The starting design was a 70-residue minibinder modelled with two helices lying against its target, a HEAT repeat domain-containing protein from Limnospira.

Starting design: SEREARKAFIEGRIKHLEPVIEMLEEIIEELEEEIESGESDDEEKLEELKEMLTRYKTYLKKYKEELAKL

Target: VTTEDEDTRREAAESLGNIDTGNSEAIAALVKLIATTQDRAIHLKAAESLEKIGQGNPEAITALVNVIATTKNEDTRRQAAESLEKIDPGNPEAITALVNVIATTKN

Every structure and every verdict on binding below was computed, and none was measured.

Residues numbered up to 70 here are the binder's, and higher numbers are the target's. On the binder's first helix, Arg13 paired with the target's Asp88, while His16, Val20 and Met23 ran along Pro92, Ile95 and Val99. On the second, Leu49, Met52 and Tyr56 covered a nonpolar strip formed by Ile95, Leu98, Val99 and Ile102, with Lys45 at one end. Glu48 and Arg55 made salt bridges to Arg78 and Glu85, and Tyr59 and Tyr63 reached the target loop around Pro89. Each step was built on, and compared with, the best design so far, called the parent.

The first step made the changes M52F, R55S and Y56A on the second helix. Met52 had rested on Leu98, Val99 and Ile102, Arg55 had paired with Glu85, and Tyr56 had touched Glu85 and Ile95. The result was a large predicted loss. The variant could not be placed reliably on the target. Removing two long side chains while putting a rigid ring beside them may have spoiled the fit.

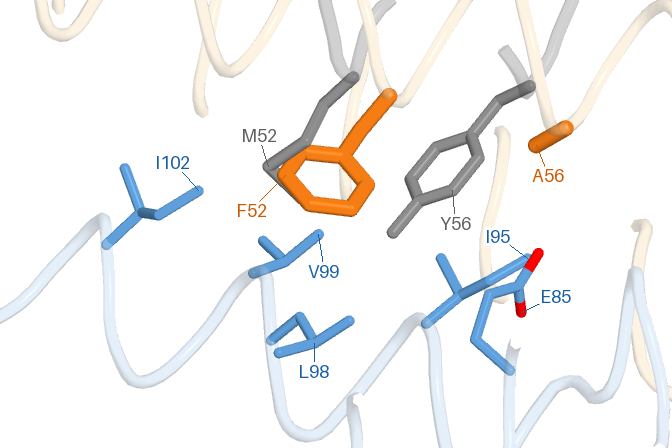
M52F and Y56A near the target's Glu85, Ile95, Leu98, Val99 and Ile102, with old side chains in gray, new ones in orange and target residues in blue. Each close-up shows one of several predicted models, with close polar atoms joined by dashes; the description keeps to bonds found in a majority of the models.

Step 2 combined R13T, E48Y and L49K. Arg13 had held Asp88 and the Pro89 backbone, Glu48 had paired with Arg78, and both Glu48 and Leu49 had leaned on Ile102. Predicted affinity was far lower. Again no dependable binding arrangement emerged, plausibly because two salt-bridging residues were removed just as a charge arrived at the nonpolar strip.

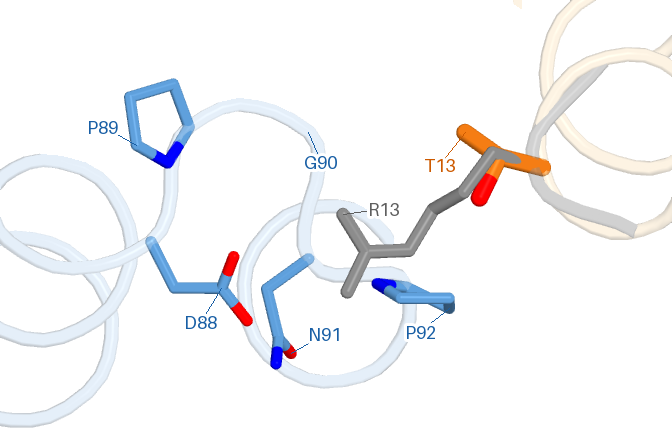
R13T beside the target loop from Asp88 to Pro92, with the variant overlaid on the parent's pose.

Step 3 introduced D42W in the binder's loop and K45R on the second helix. Asp42 had no lasting partner, while Lys45 had touched Ile102 and hydrogen-bonded to the Thr105 backbone. Predicted affinity was essentially unchanged, and the starting design remained the parent. Trp42 found no stable contact, Arg45 bonded to the Ile102 backbone, and the hydrogen bond to Glu85 passed from Tyr59 to Tyr56. One long, positive side chain apparently stood in for another.

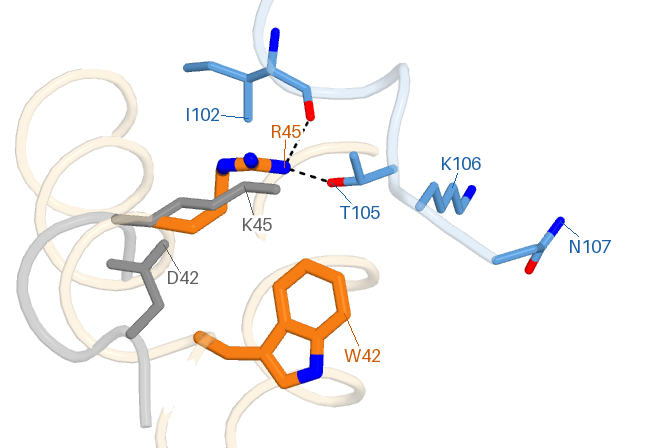
K45R and D42W with the target's Ile102, Thr105, Lys106 and Asn107.

Step 4 made H16F and E26Q on the first helix. His16 had sat against Pro92 and Ile95 and hydrogen-bonded to Thr96, whereas Glu26 lay outside the interface. This brought a large predicted gain, and the variant became the parent. Phe16 kept Pro92 and Ile95 without the hydrogen bond, and Gln26 stayed clear of the target. Val20 lost its contact with Ile95, and Lys45 its bond to Thr105. A nonpolar ring probably suited the proline and isoleucine surface, since it costs less to take out of water than histidine, although the two changes were not tested apart.

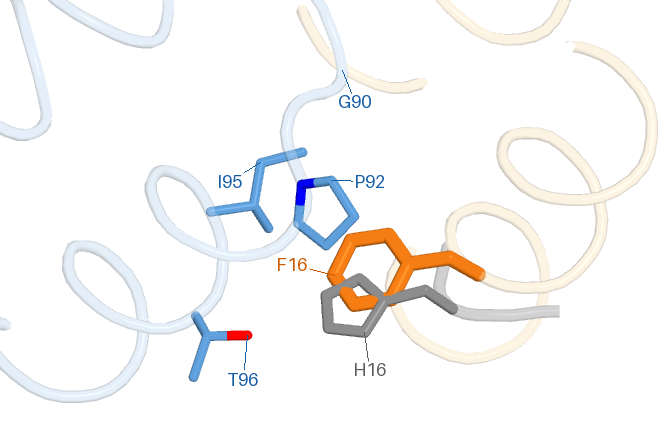
H16F among the target's Gly90, Pro92, Ile95 and Thr96.

Step 5 applied F16Y, M52V and R55N. Phe16 had covered Pro92 and Ile95, Met52 had spanned Leu98, Val99 and Ile102, and Arg55 had bridged to Glu85. Predicted affinity came out much lower. Tyr16 kept the ring's contacts and added hydrogen bonds to Thr96 and the Pro92 backbone, but Val52 only grazed Ile102 and Asn55 hardly reached Glu85. The shorter side chains likely gave up central packing and charge pairing, which left the tyrosine's own effect unclear.

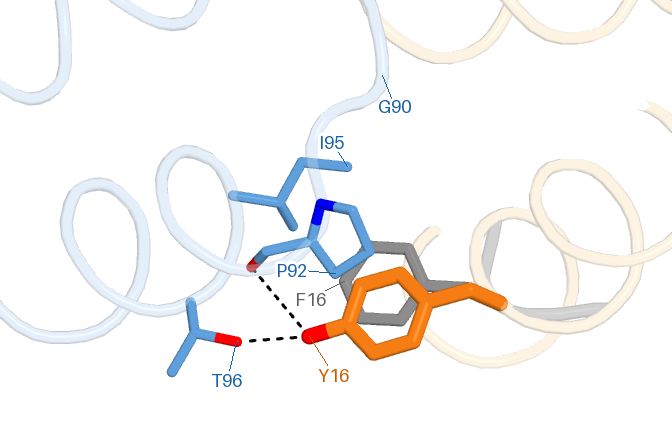
F16Y with the target's Pro92, Ile95 and Thr96.

In step 6 the changes were K45M, R55N and Y59L. Lys45 had touched Ile102, Arg55 had paired with Glu85, and Tyr59 had hydrogen-bonded to Glu85 while lying over Pro89 and Gly90. A large predicted loss followed. Met45 moved to Thr105 and Lys106, Asn55 had no steady partner, and Leu59 retained only Pro89. Met52 also slipped off Leu98 and Val99, suggesting that releasing Glu85 may have loosened the second helix more widely.

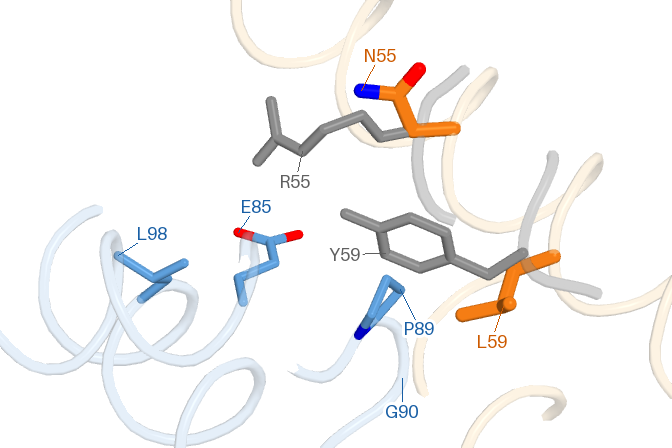
Y59L and R55N near the target's Glu85, Pro89, Gly90 and Leu98.

Step 7 paired F16L with Y56R. Both old rings had rested on Ile95, and Phe16 also on Pro92. The variant had far lower predicted affinity, and its position on the target was uncertain. A charge next to Ile95 and a smaller side chain over Pro92 could each have contributed.

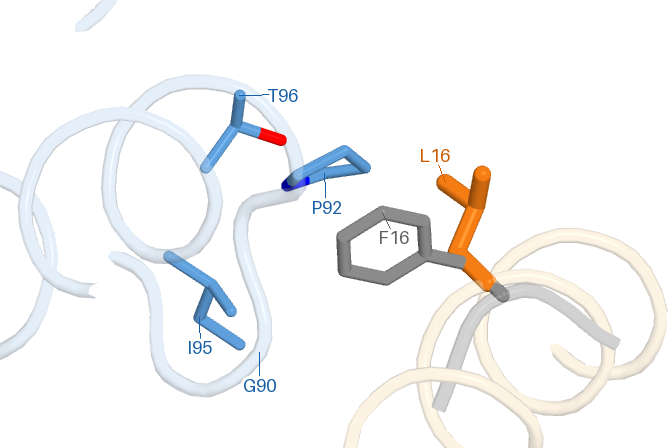
F16L near the target's Pro92, Ile95 and Thr96, with the variant superimposed on the parent's pose.

Step 8 tried F16H, M52A and Y63N. Phe16 had met Pro92 and Ile95, Met52 had filled the middle of the nonpolar strip, and Tyr63 had hydrogen-bonded to the Pro89 backbone. The predicted loss was large. His16 bonded to Thr96 and the Pro92 backbone but left Ile95, Ala52 scarcely reached Ile102, and Asn63 made no lasting contact. New packing by Leu17, Val20 and Leu24 apparently could not replace the nonpolar surface removed.

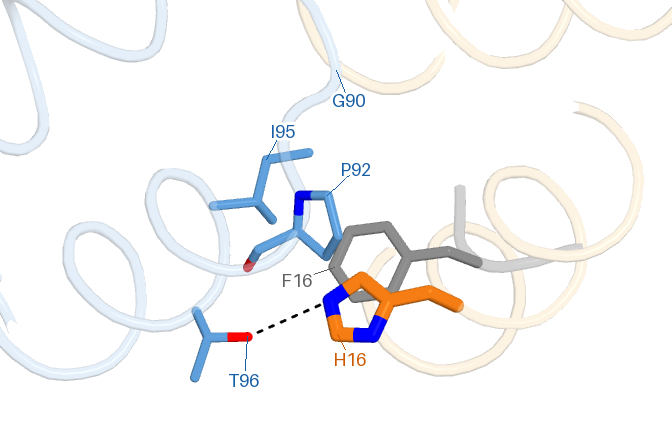
F16H beside the target's Gly90, Pro92, Ile95 and Thr96.

Step 9 made F16I, at the ring over Pro92 and Ile95, and L49M, at the leucine against Ile102. Predicted affinity was lower. Met49 still touched Ile102, but Ile16 held only Pro92. Elsewhere, Arg13 left Pro92, Met52 left Val99, and Tyr59 lost its hydrogen bond. Being nonpolar may not have been enough at position 16, where a broad ring could span more than a branched chain, though L49M could share the blame.

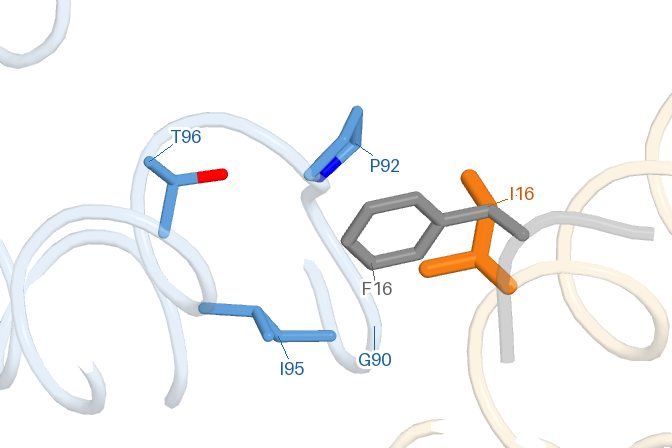
F16I with the target's Pro92, Ile95 and Thr96.

Step 10 brought L49F, M52L and Y59F to the second helix. Leu49 had touched Ile102, Met52 had covered Leu98, Val99 and Ile102, and Tyr59 had lain on Glu85, Pro89 and Gly90, hydrogen-bonding to the glutamate. The outcome was a predicted gain, and all three changes passed into the new parent. Phe49 reached Ala103 as well as Ile102, Leu52 kept the methionine's partners, and Phe59 kept the ring's packing without the hydrogen bond. Arg55 added a salt bridge to Glu82, Lys45 bonded to the Ala103 backbone and Val20 returned to Ile95, while Arg13 left Pro92. Fuller nonpolar coverage may have seated the helix better, but no single change could be credited.

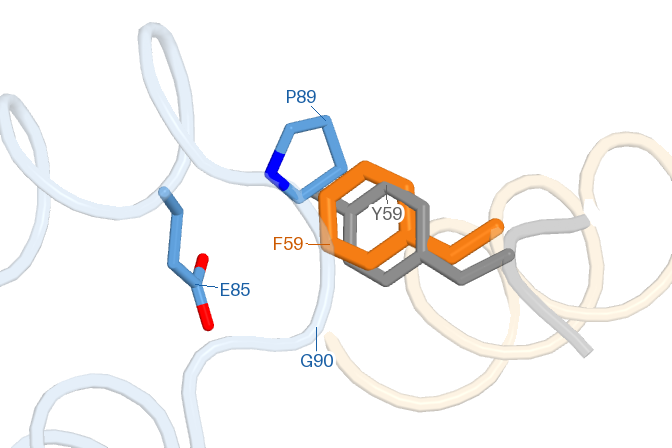
Y59F against the target's Glu85, Pro89 and Gly90.

Step 11 combined P19G, D42N and Y63F. Pro19 on the first helix and Asp42 in the loop had no regular target contact, while Tyr63 both touched Pro89 and bonded to its backbone. Predicted affinity held level, so the parent was kept. Gly19 remained off the target, Asn42 brushed Asn107, and Phe63 stayed on Pro89. The hydroxyl at position 63 seemed dispensable.

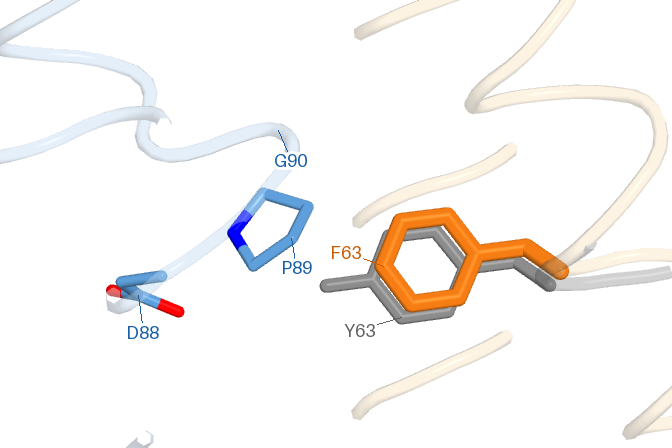
Y63F beside the target's Asp88, Pro89 and Gly90.

Step 12 made K45I and Y56F. Lys45 had touched Ile102 and bonded to the backbone of Ala103 and Thr105, and Tyr56 had lain between Glu85 and Ile95, hydrogen-bonding to the former. This produced a large predicted loss. Ile45 lay against Thr105 and Lys106, and Phe56 against Ile95 and Val99, away from Glu85. Neither new side chain could donate a hydrogen bond. With the hydroxyl at position 59 already gone, the one at 56 may have mattered more, but the lysine's lost backbone bonds were an equally plausible cause.

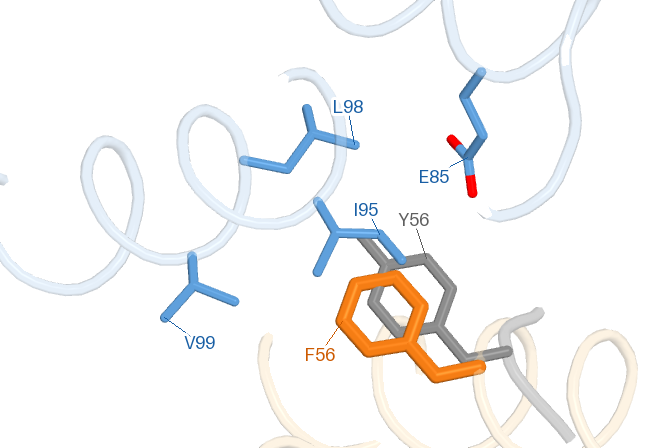
Y56F among the target's Glu85, Ile95, Leu98 and Val99.

Step 13 tested D42E and R55H. Asp42 had been free of the target, while Arg55 had bridged to both Glu82 and Glu85. Predicted affinity ended lower than the parent's. Glu42 only skimmed Thr105 and Asn107, and His55 made marginal contact with Glu85. Because other changes at position 42 had been tolerated, the likelier cause was histidine, shorter than arginine and mostly uncharged, failing to pair with the glutamates.

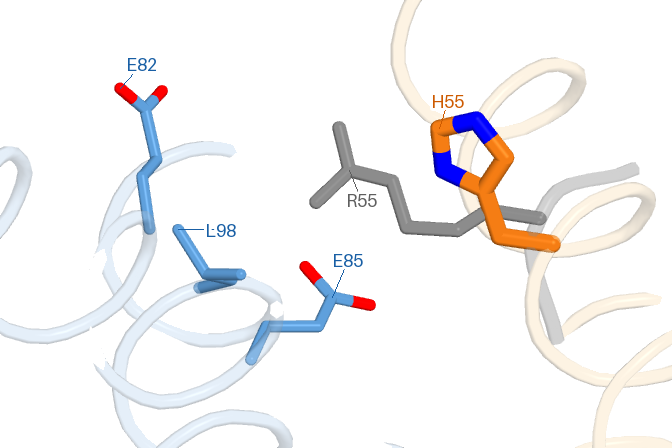
R55H near the target's Glu82, Glu85 and Leu98.

Step 14 made I27L and E34A on the first helix, where neither old residue had a steady target contact. There was no appreciable predicted gain or loss. The new residues also stayed off the target, and both were types that generally sit comfortably in a helix.

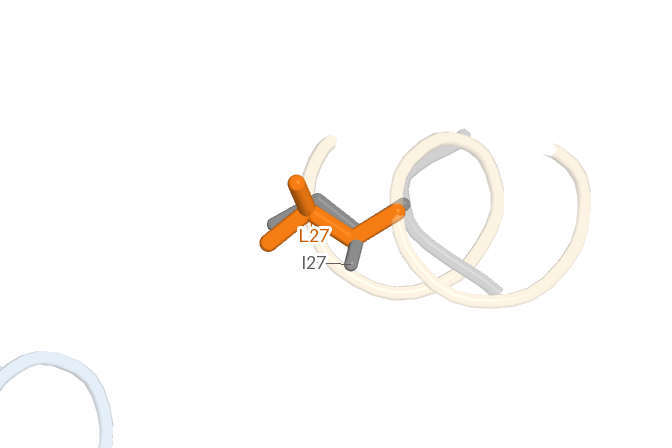
I27L, with no target residue near enough to draw.

Step 15 introduced E22P and L31Q on the first helix and E51D on the second, all at positions without lasting target partners. Predicted affinity stayed about the same. None of the replacements engaged the target. Proline usually strains a helix, so this result was weak assurance that a real fold would be unaffected.

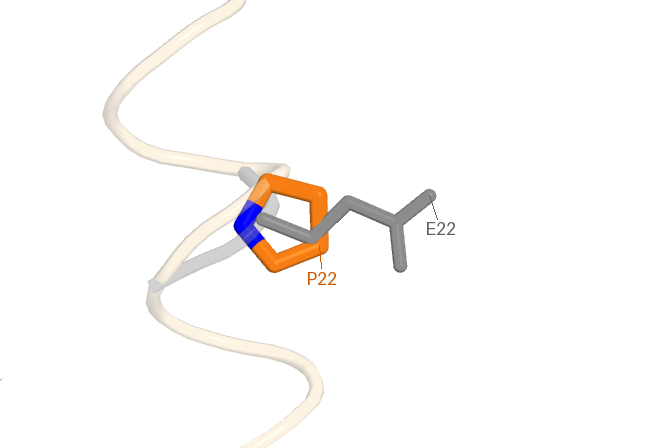
E22P, with no target residue within drawing range.

Step 16 grouped L31Q, E36A and Y63F. Of the old residues only Tyr63 had engaged the target, through Pro89 and its backbone. The variant roughly matched the parent in predicted affinity. Phe63 kept the proline contact, Gln31 and Ala36 remained uninvolved, and Asp42 picked up a hydrogen bond to Asn107 with no evident net benefit.

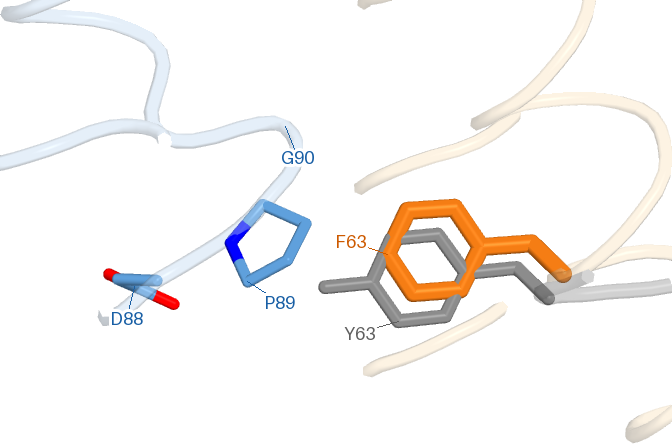
Y63F at the target loop of Asp88, Pro89 and Gly90.

Step 17 paired E48D with Y63F. Glu48 had bridged to Arg78 and touched Ile102, and Tyr63 had held Pro89. Predicted affinity was little changed, and the parent again stood. Asp48 and Phe63 kept their packing but lost the salt bridge and the backbone hydrogen bond, respectively. Those polar links may have been worth little because water could replace them.

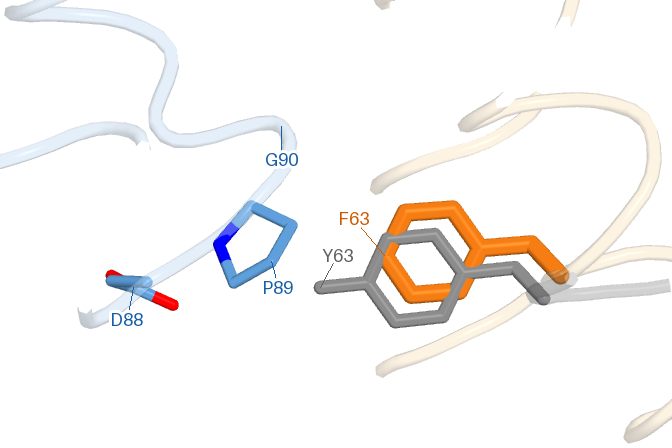
Y63F shown with the target's Asp88, Pro89 and Gly90.

Step 18 made L52A, F59Y and Y63N. Leu52 had covered Leu98, Val99 and Ile102, Phe59 had lain on Glu85, Pro89 and Gly90, and Tyr63 had held Pro89. A predicted loss resulted. Tyr59 regained its hydrogen bond to Glu85 and reached Ile95, but Ala52 only brushed Ile102 and Asn63 lost hold of the target. The salt bridges to Arg78 and Glu82 also disappeared. As in steps 5 and 8, a small residue at position 52 probably left a hollow over the strip, though it never came alone.

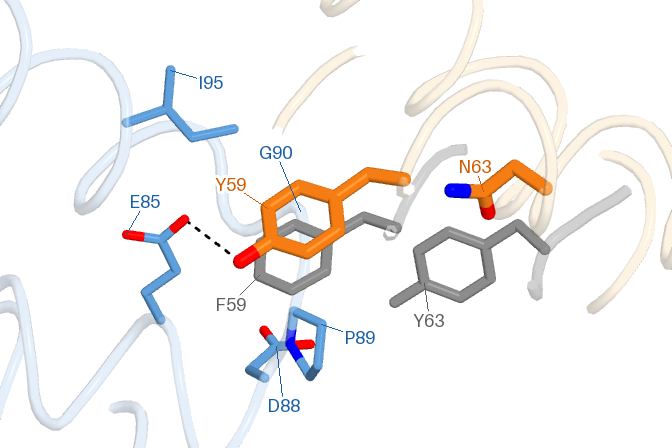
F59Y and Y63N with the target's Glu85, Asp88, Pro89, Gly90 and Ile95.

The best design overall was the one from step 10, carrying H16F, E26Q, L49F, M52L and Y59F. Its interface was modelled with confidence, and its predicted affinity was far higher than that of the starting design.

Final design: SEREARKAFIEGRIKFLEPVIEMLEQIIEELEEEIESGESDDEEKLEEFKELLTRYKTFLKKYKEELAKL

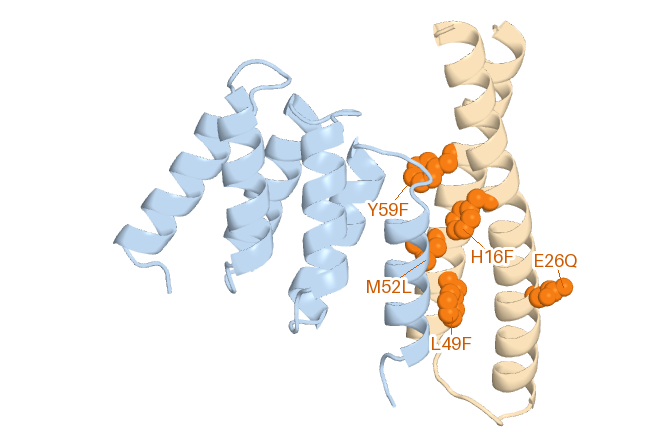
The whole final complex, with the target in pale blue, the binder in pale orange and side chains that differ from the start as orange spheres.

Against this target, the predictions favored broad nonpolar coverage from Pro92 to Ala103: phenylalanine at binder position 16, leucine or methionine at 52, and a bulky nonpolar residue such as phenylalanine at 49. At the Pro89 loop they favored aromatic rings at 59 and 63, neither of which appeared to need a hydroxyl. Around this core, the favored designs kept Arg55 for Glu82 and Glu85, Tyr56 for Glu85 and Ile95, Arg13 for Asp88, and lysine or arginine at 45 for the backbone near Ile102. Position 48 accepted aspartate, and changes in the binder's loop or away from the interface generally made little predicted difference.

The predictions disfavored variants that shrank position 52, replaced Arg55, put an aliphatic side chain at 16, brought a charge to 49 or 56, or removed the hydrogen-bond donors at 45 and 56 together. Extra hydrogen bonds from 16 or 59 did not rescue designs that had lost central packing. Since every step changed several residues at once, each of these single-position preferences remained an inference.